The target is the retrotransposon gag domain-containing protein from Austropuccinia psidii MF-1.

Target sequence: MSYSEKEALKQLPEASSWAKFSGIGEYDHMELIDYIDGLFITVPSIPDHWITARLNTAFKGHASIWYTEMKEIHGRRNWPWGKSQIIQKYSNGT

Starting minibinder: DDDIDELILKLETGLYNAKKRFYNEFQRRIAEAFEEGNEEEEKEEERNFFQMMDQLQEKFDQAFEKIIRED

Modelled complex:
Amino acid sequence: MSYSEKEALKQLPEASSWAKFSGIGEYDHMELIDYIDGLFITVPSIPDHWITARLNTAFKGHASIWYTEMKEIHGRRNWPWGKSQIIQKYSNGT
Amino acid sequence: DDDIDELILKLETGLYNAKKRFYNEFQRRIAEAFEEGNEEEEKEEERNFFQMMDQLQEKFDQAFEKIIRED
Repeated sequence: MSYSEKEALKQLPEASSWAKFSGIGEYDHMELIDYIDGLFITVPSIPDHWITARLNTAFKGHASIWYTEMKEIHGRRNWPWGKSQIIQKYSNGT
Repeated sequence: DDDIDELILKLETGLYNAKKRFYNEFQRRIAEAFEEGNEEEEKEEERNFFQMMDQLQEKFDQAFEKIIRED
């Protein structure tokens, strides 16, 4: 990891500040997507693979199970792919 | 510096494998409770599973923050 990548990782919000997406309730998948998209805006030098490595932090409940299964089938991939999968899974209803 | 990349990859892989292991065990225990007709045990197993998933995630988050901050 380069020095600049390490400094970008330090700029990510602490885990305690991440809202957790469960697939139910008032915090919905579009709010999750907006939060992650915002990380690339606030830390523009962050490599995608470090966001996707941290992405587990953003899930709880059944959504965490779903995300774990997605990684088993497809691997980590990247955020554009992950965003599309979240939309496909959750856009028809909470 | 390269060690940090390795530590984070190891941590993510470990979390991932542990979550899969707990999920597989949970599925087994739920199936057994269902076969026995024990609805109370089904609810308890689900509660325990999500508590364990939350604990695993907390351990990952703590380890990740430690790696970032300690160089």

Every structure and outcome here comes from computation, not from measurement.

Is the effect of the binder substitutions E12S/Y23F on affinity enhancing, neutral or detrimental?

Prediction: Detrimental, so the starting design stays. In its first helix, E12 packs against target A53 and forms salt bridges with target K71 and R76, while Y23 rests on target I65. The variant cannot be placed reliably on the target, so its contacts are unknown. A short, uncharged serine could not replace those salt bridges, but Y23F may contribute too.

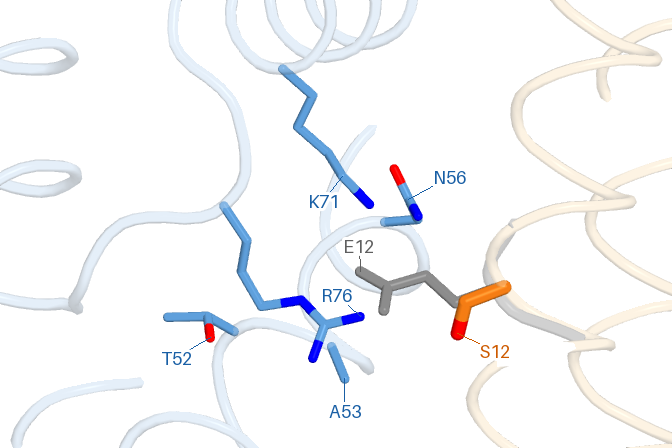
E12S near target A53, K71 and R76, with the old side chain gray, the new one orange and target residues blue. Only one of the repeated predictions is pictured each time, with dashes for its possible hydrogen bonds; the text goes by what most predictions agree on, which may be fewer bonds.

Does I8Y/L15H hurt binding to the target?

Prediction: No, it is essentially neutral, and the starting design is kept. In the first helix, Y8 retains the packing of I8 on target W50 and adds packing and a backbone hydrogen bond at target A53. The more polar H15 loses the contact L15 makes with target N56. Gain and loss may cancel.

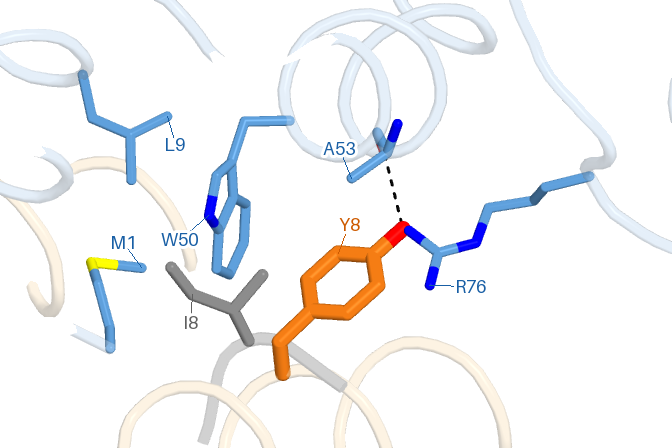
I8Y beside target W50 and A53.

Could I4V/Y16D boost affinity for the target?

Prediction: Yes, it likely does, and this variant becomes the best design so far. Y16, in the first helix, lies against target T68, K71 and E72. D16 gives up the E72 contact but hydrogen-bonds to T68 and forms a salt bridge with K71, so a small acid seems to suit this spot. V4 packs on target W50, whereas I4 touches target M1 and K6. Binder D5 and E12 also gain hydrogen bonds to target W50 and N56, respectively. Neither substitution can take sole credit.

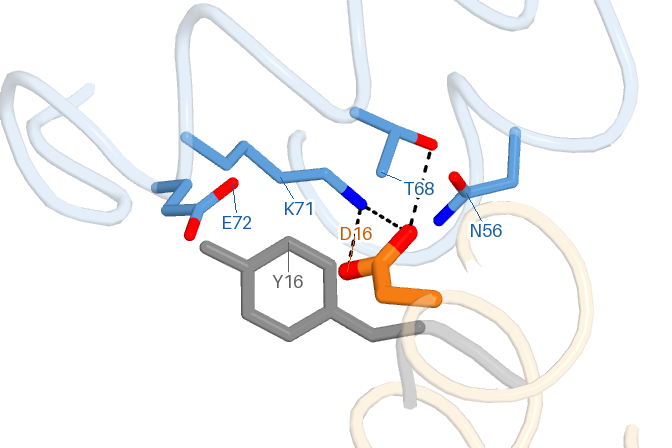
Y16D among target T68, K71 and E72.

How would you characterise the impact of D16E/F60Y on the bound state?

Prediction: It is destabilised, and both substitutions are dropped. E16 keeps the salt bridge to target K71 but loses the hydrogen bond and packing of D16 at target T68, perhaps because it is one carbon longer. In the second helix, Y60 trades the packing of F60 on target N56 for a hydrogen bond to the backbone of target A53.

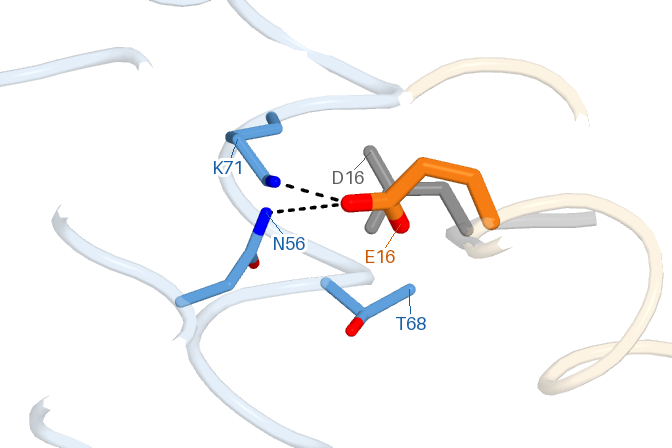
D16E beside target T68 and K71.

Is binding preserved in the E12K/D61A variant?

Prediction: No, it is greatly reduced, and the I4V/Y16D design stands. The model finds no dependable bound arrangement. K12 puts a positive charge where E12 pairs with target K71 and R76, which would invite repulsion. In the second helix, alanine cannot supply the salt bridge D61 makes with target K20 or its hydrogen bond to target T57.

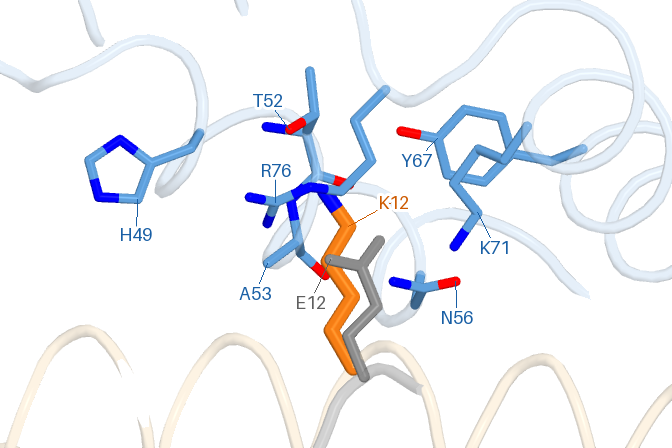
E12K laid onto the earlier design's pose, near target N56, K71 and R76.

Would you class D5N/M53S as enhancing, neutral or detrimental to affinity?

Prediction: Detrimental, so neither is kept. D5, early in the first helix, hydrogen-bonds to target H49 and W50, whereas uncharged N5 only packs against W50. M53, in the second helix, covers target I65, which the small, polar S53 hardly reaches. Both losses could matter.

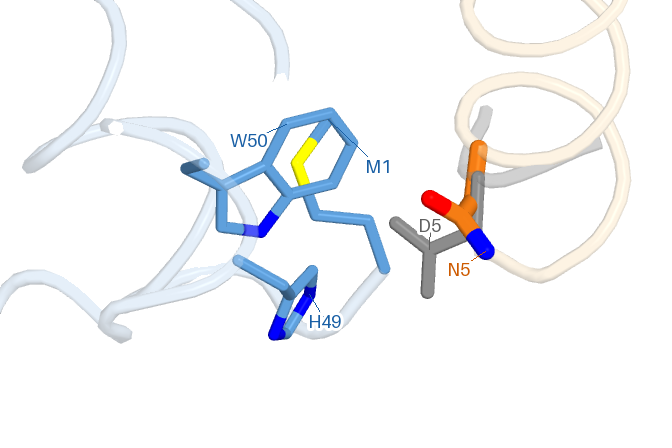
D5N near target M1, H49 and W50.

Does binding suffer with F49L/F50I?

Prediction: Yes, it suffers, and both phenylalanines stay in the second helix. L49 still packs on target I65, and I50 keeps the contacts of F50 with target G61 and H62 while adding I65. These local contacts do not explain the decline. Farther away, binder V4 and D5 lose their contacts with target W50, and binder E12 its hydrogen bond to target N56, suggesting a subtly different fit.

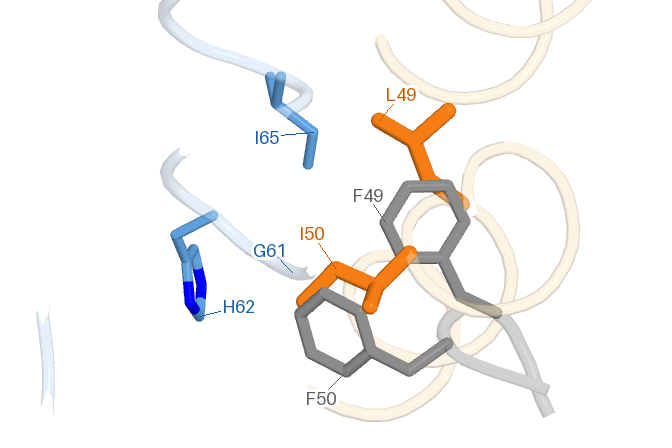
F49L/F50I against target G61, H62 and I65.

Could D1S/Y23K strengthen binding?

Prediction: No, binding likely stays level, and the variant is not adopted. At the binder's N-terminus, D1 only grazes target M1 and S2, while S1 packs on M1 and hydrogen-bonds to its backbone. K23 maintains the packing of Y23 on target I65, presumably through its long carbon chain, and adds a salt bridge to target E69. Extra contacts need not bring a net gain.

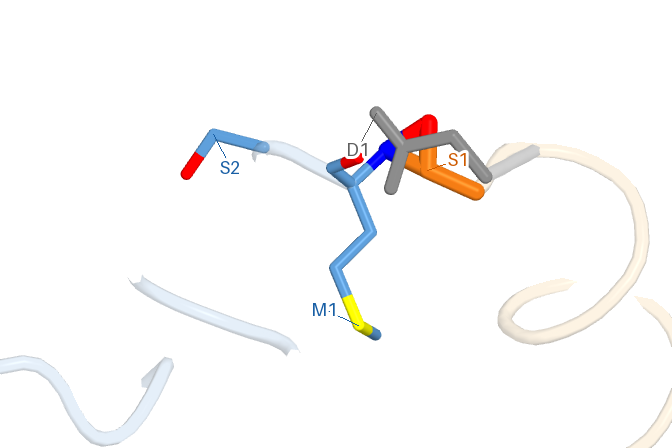
D1S next to target M1 and S2.

What does F64Y/E65D do to the bound state?

Prediction: It destabilises it, and the best design so far is unchanged. Late in the second helix, F64 sits against target W50, A53 and R54, and Y64 exchanges the A53 contact for target A15. E65 forms a salt bridge with target R54. The shorter D65 loses that bridge and lies close to the like-charged target E14, which may outweigh its new hydrogen bonds to target S16.

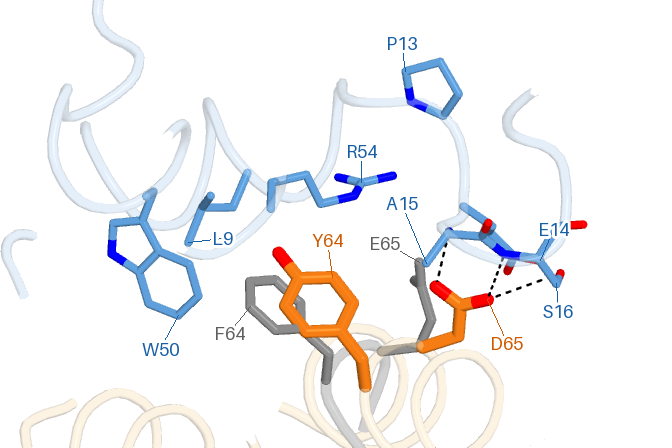
F64Y/E65D among target E14, A15, S16, W50 and R54.

Does the K19R/E46D variant preserve binding?

Prediction: No, binding is reduced, and the variant is set aside. K19, in the first helix, hydrogen-bonds to target S64. R19 bonds to target N56 and T68 instead, but brings its positive charge near target K71, a possible penalty. In the second helix, E46 just brushes target H62, and the shorter D46 has no lasting contact.

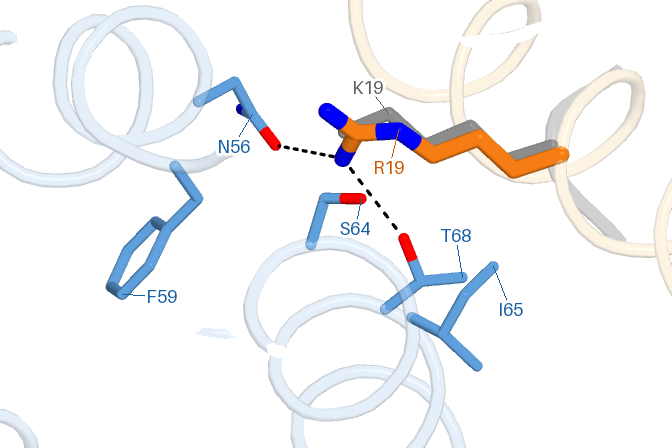
R19 from K19R near target N56, S64 and T68.

Is D1S/F50M enhancing, neutral or detrimental to affinity?

Prediction: Strongly enhancing, and both substitutions join I4V/Y16D in the best design so far. S1 replaces the glancing contact of D1 with a backbone-to-backbone hydrogen bond to target M1. M50 packs on target G61 and H62 just as F50 does, and nearby binder E46 gains a hydrogen bond to H62. Flexible methionine may settle against this patch better than a rigid ring. The neutral result for D1S/Y23K hints that F50M matters, but it is never tested alone, and these modest contact changes do not fully explain so large a gain.

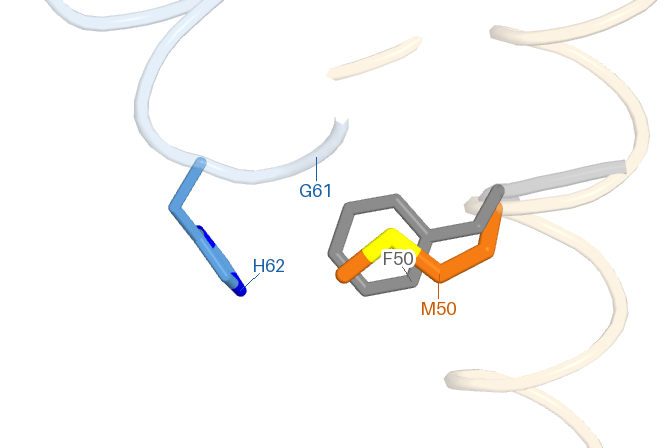
F50M against target G61 and H62.

Does E12N/E46A weaken binding?

Prediction: Yes, severely, so both glutamates stay. N12 keeps the hydrogen bond to target N56 and adds one to the backbone of target A53, but loses the salt bridges of E12 with target K71 and R76. A46 cannot make the hydrogen bond of E46 to target H62. Serine, lysine and asparagine at position 12 all appear in weaker variants, which suggests the negative charge matters, although each comes with a second substitution.

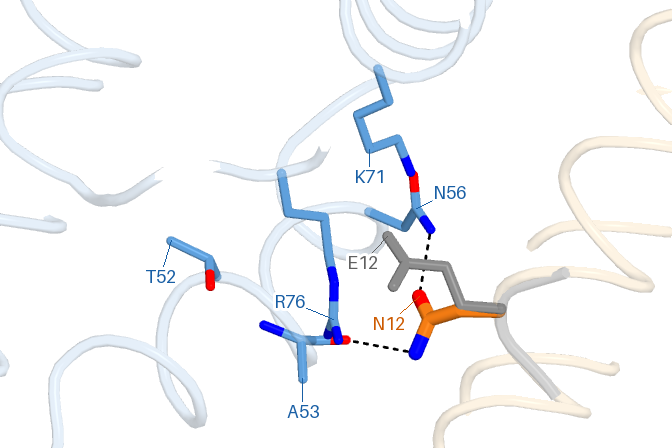
E12N among target A53, N56, K71 and R76.

Could T13I/D71N raise affinity?

Prediction: No, it likely lowers it sharply, and the variant is discarded. Neither threonine nor isoleucine at position 13, in the first helix, has a steady contact with the target. At the binder's C-terminus, N71 keeps the hydrogen bond that the D71 backbone makes to target K6. Binder D5 loses its packing on target H49, but the contacts do not account for so large a drop.

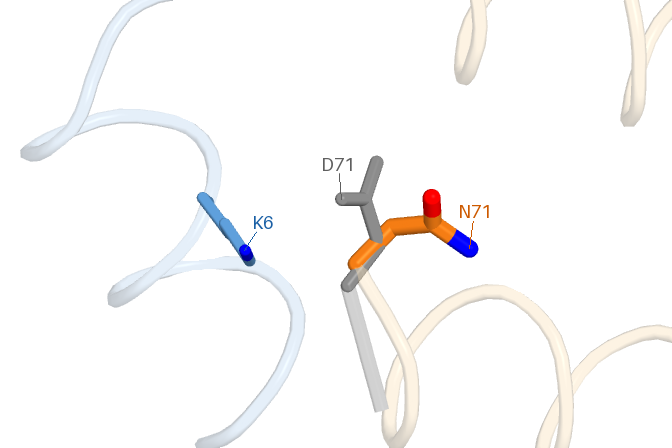
D71N beside target K6.

How does Q57N/D61A affect the bound state?

Prediction: It is destabilised, and neither substitution is carried forward. In the second helix, N57 keeps the hydrogen bond of Q57 to the backbone of target N56 and adds bonds to target S64 and the backbone of target F59. A61 still touches target T57 but loses the hydrogen bond to it, the packing on target A15 and the salt bridge with target K20. These losses may outweigh the gains, consistent with the decline of the other variant carrying D61A.

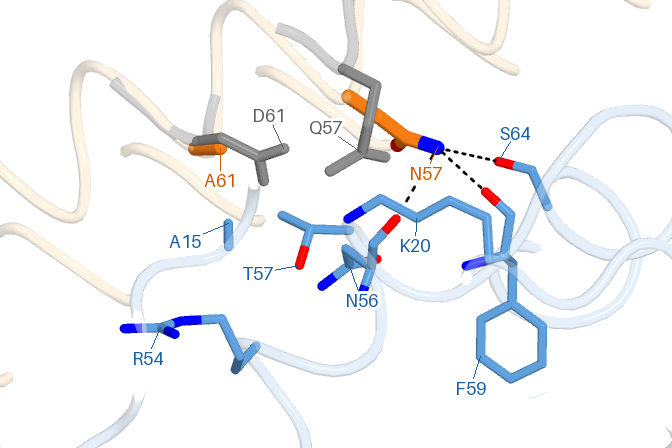
Q57N/D61A near target A15, K20, N56, T57, F59 and S64.

Is binding maintained with M50R/I67E?

Prediction: No, it is reduced, so M50 and I67 remain. R50 makes only faint contact with target I24 and H62, in place of the packing of M50 on target G61 and H62. A charged side chain may suit this patch poorly. Near the end of the second helix, E67 retains the hydrogen bond from the I67 backbone to target K6, so no change in its own contacts explains the result.

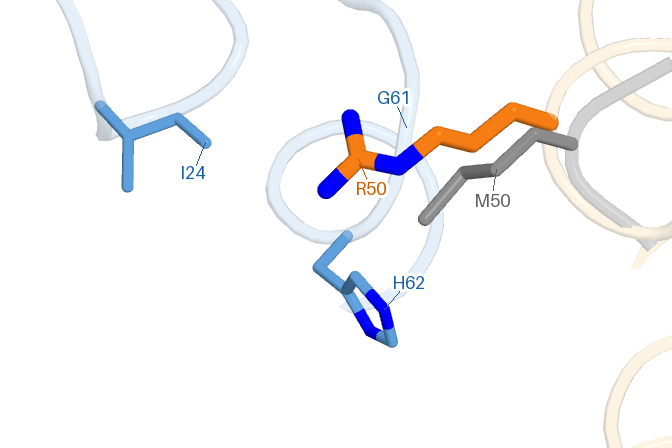
M50R near target I24, G61 and H62.

Would you call Y23F/I67D enhancing, neutral or detrimental to affinity?

Prediction: Strongly detrimental, and it is not kept. F23 packs on target I65 as Y23 does, while D67 loses the backbone hydrogen bond to target K6. Aspartate favors helices less than isoleucine does and might loosen this end of the binder. However, both variants containing Y23F fare worse, so the missing hydroxyl cannot be ruled out.

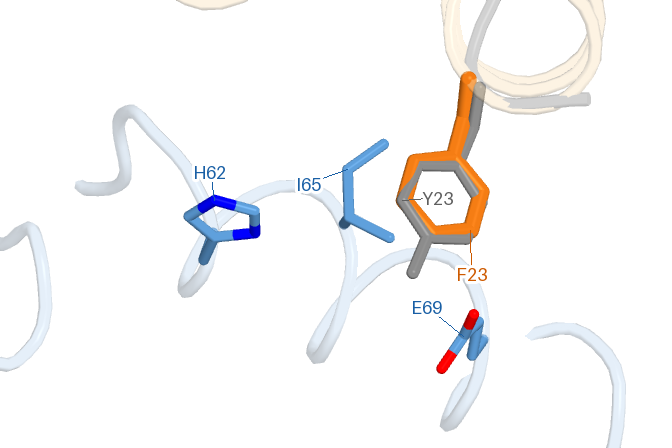
Y23F near target H62, I65 and E69.

The best design overall carries D1S/I4V/Y16D/F50M. It has a confidently modelled interface and is predicted to bind far better than the starting design.

Final sequence: SDDVDELILKLETGLDNAKKRFYNEFQRRIAEAFEEGNEEEEKEEERNFMQMMDQLQEKFDQAFEKIIRED

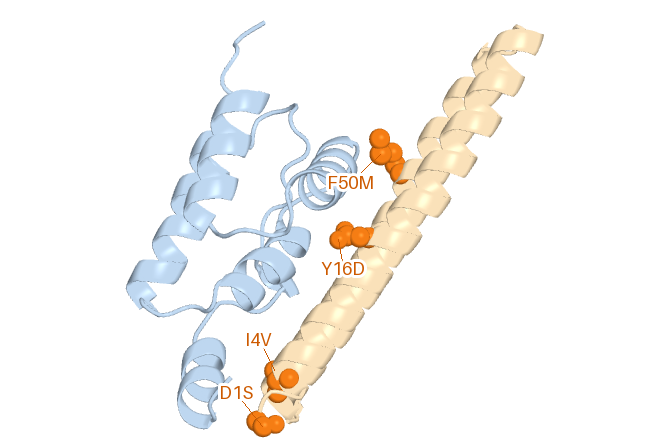
The whole final complex, with the target pale blue, the binder pale orange and the side chains that differ from the start as orange spheres.

Because substitutions come in pairs, preferences at single positions are inferences. The predictions favor acids facing the target's basic residues: binder E12 at target K71 and R76, D16 at target K71 and T68, D61 at target K20 and T57, and E65 at target R54. Length appears to count as well as charge, with aspartate preferred at 16 and glutamate at 65. Binder D5, K19 and E46 add hydrogen bonds to target H49, S64 and H62, respectively.

The predictions also favor hydrophobic packing: binder M50 on target G61 and H62, Y23, F49 and M53 around target I65, and F64 against target W50, A53 and R54. At the N-terminus, the small S1 and V4 of the final binder lie against target M1. Avoid removing or reversing the interface acids, adding positive charge near target K71, and putting polar or charged side chains at binder 50, 53 or 67. Extra hydrogen bonds do not reliably improve predicted binding, especially when a salt bridge is lost alongside them.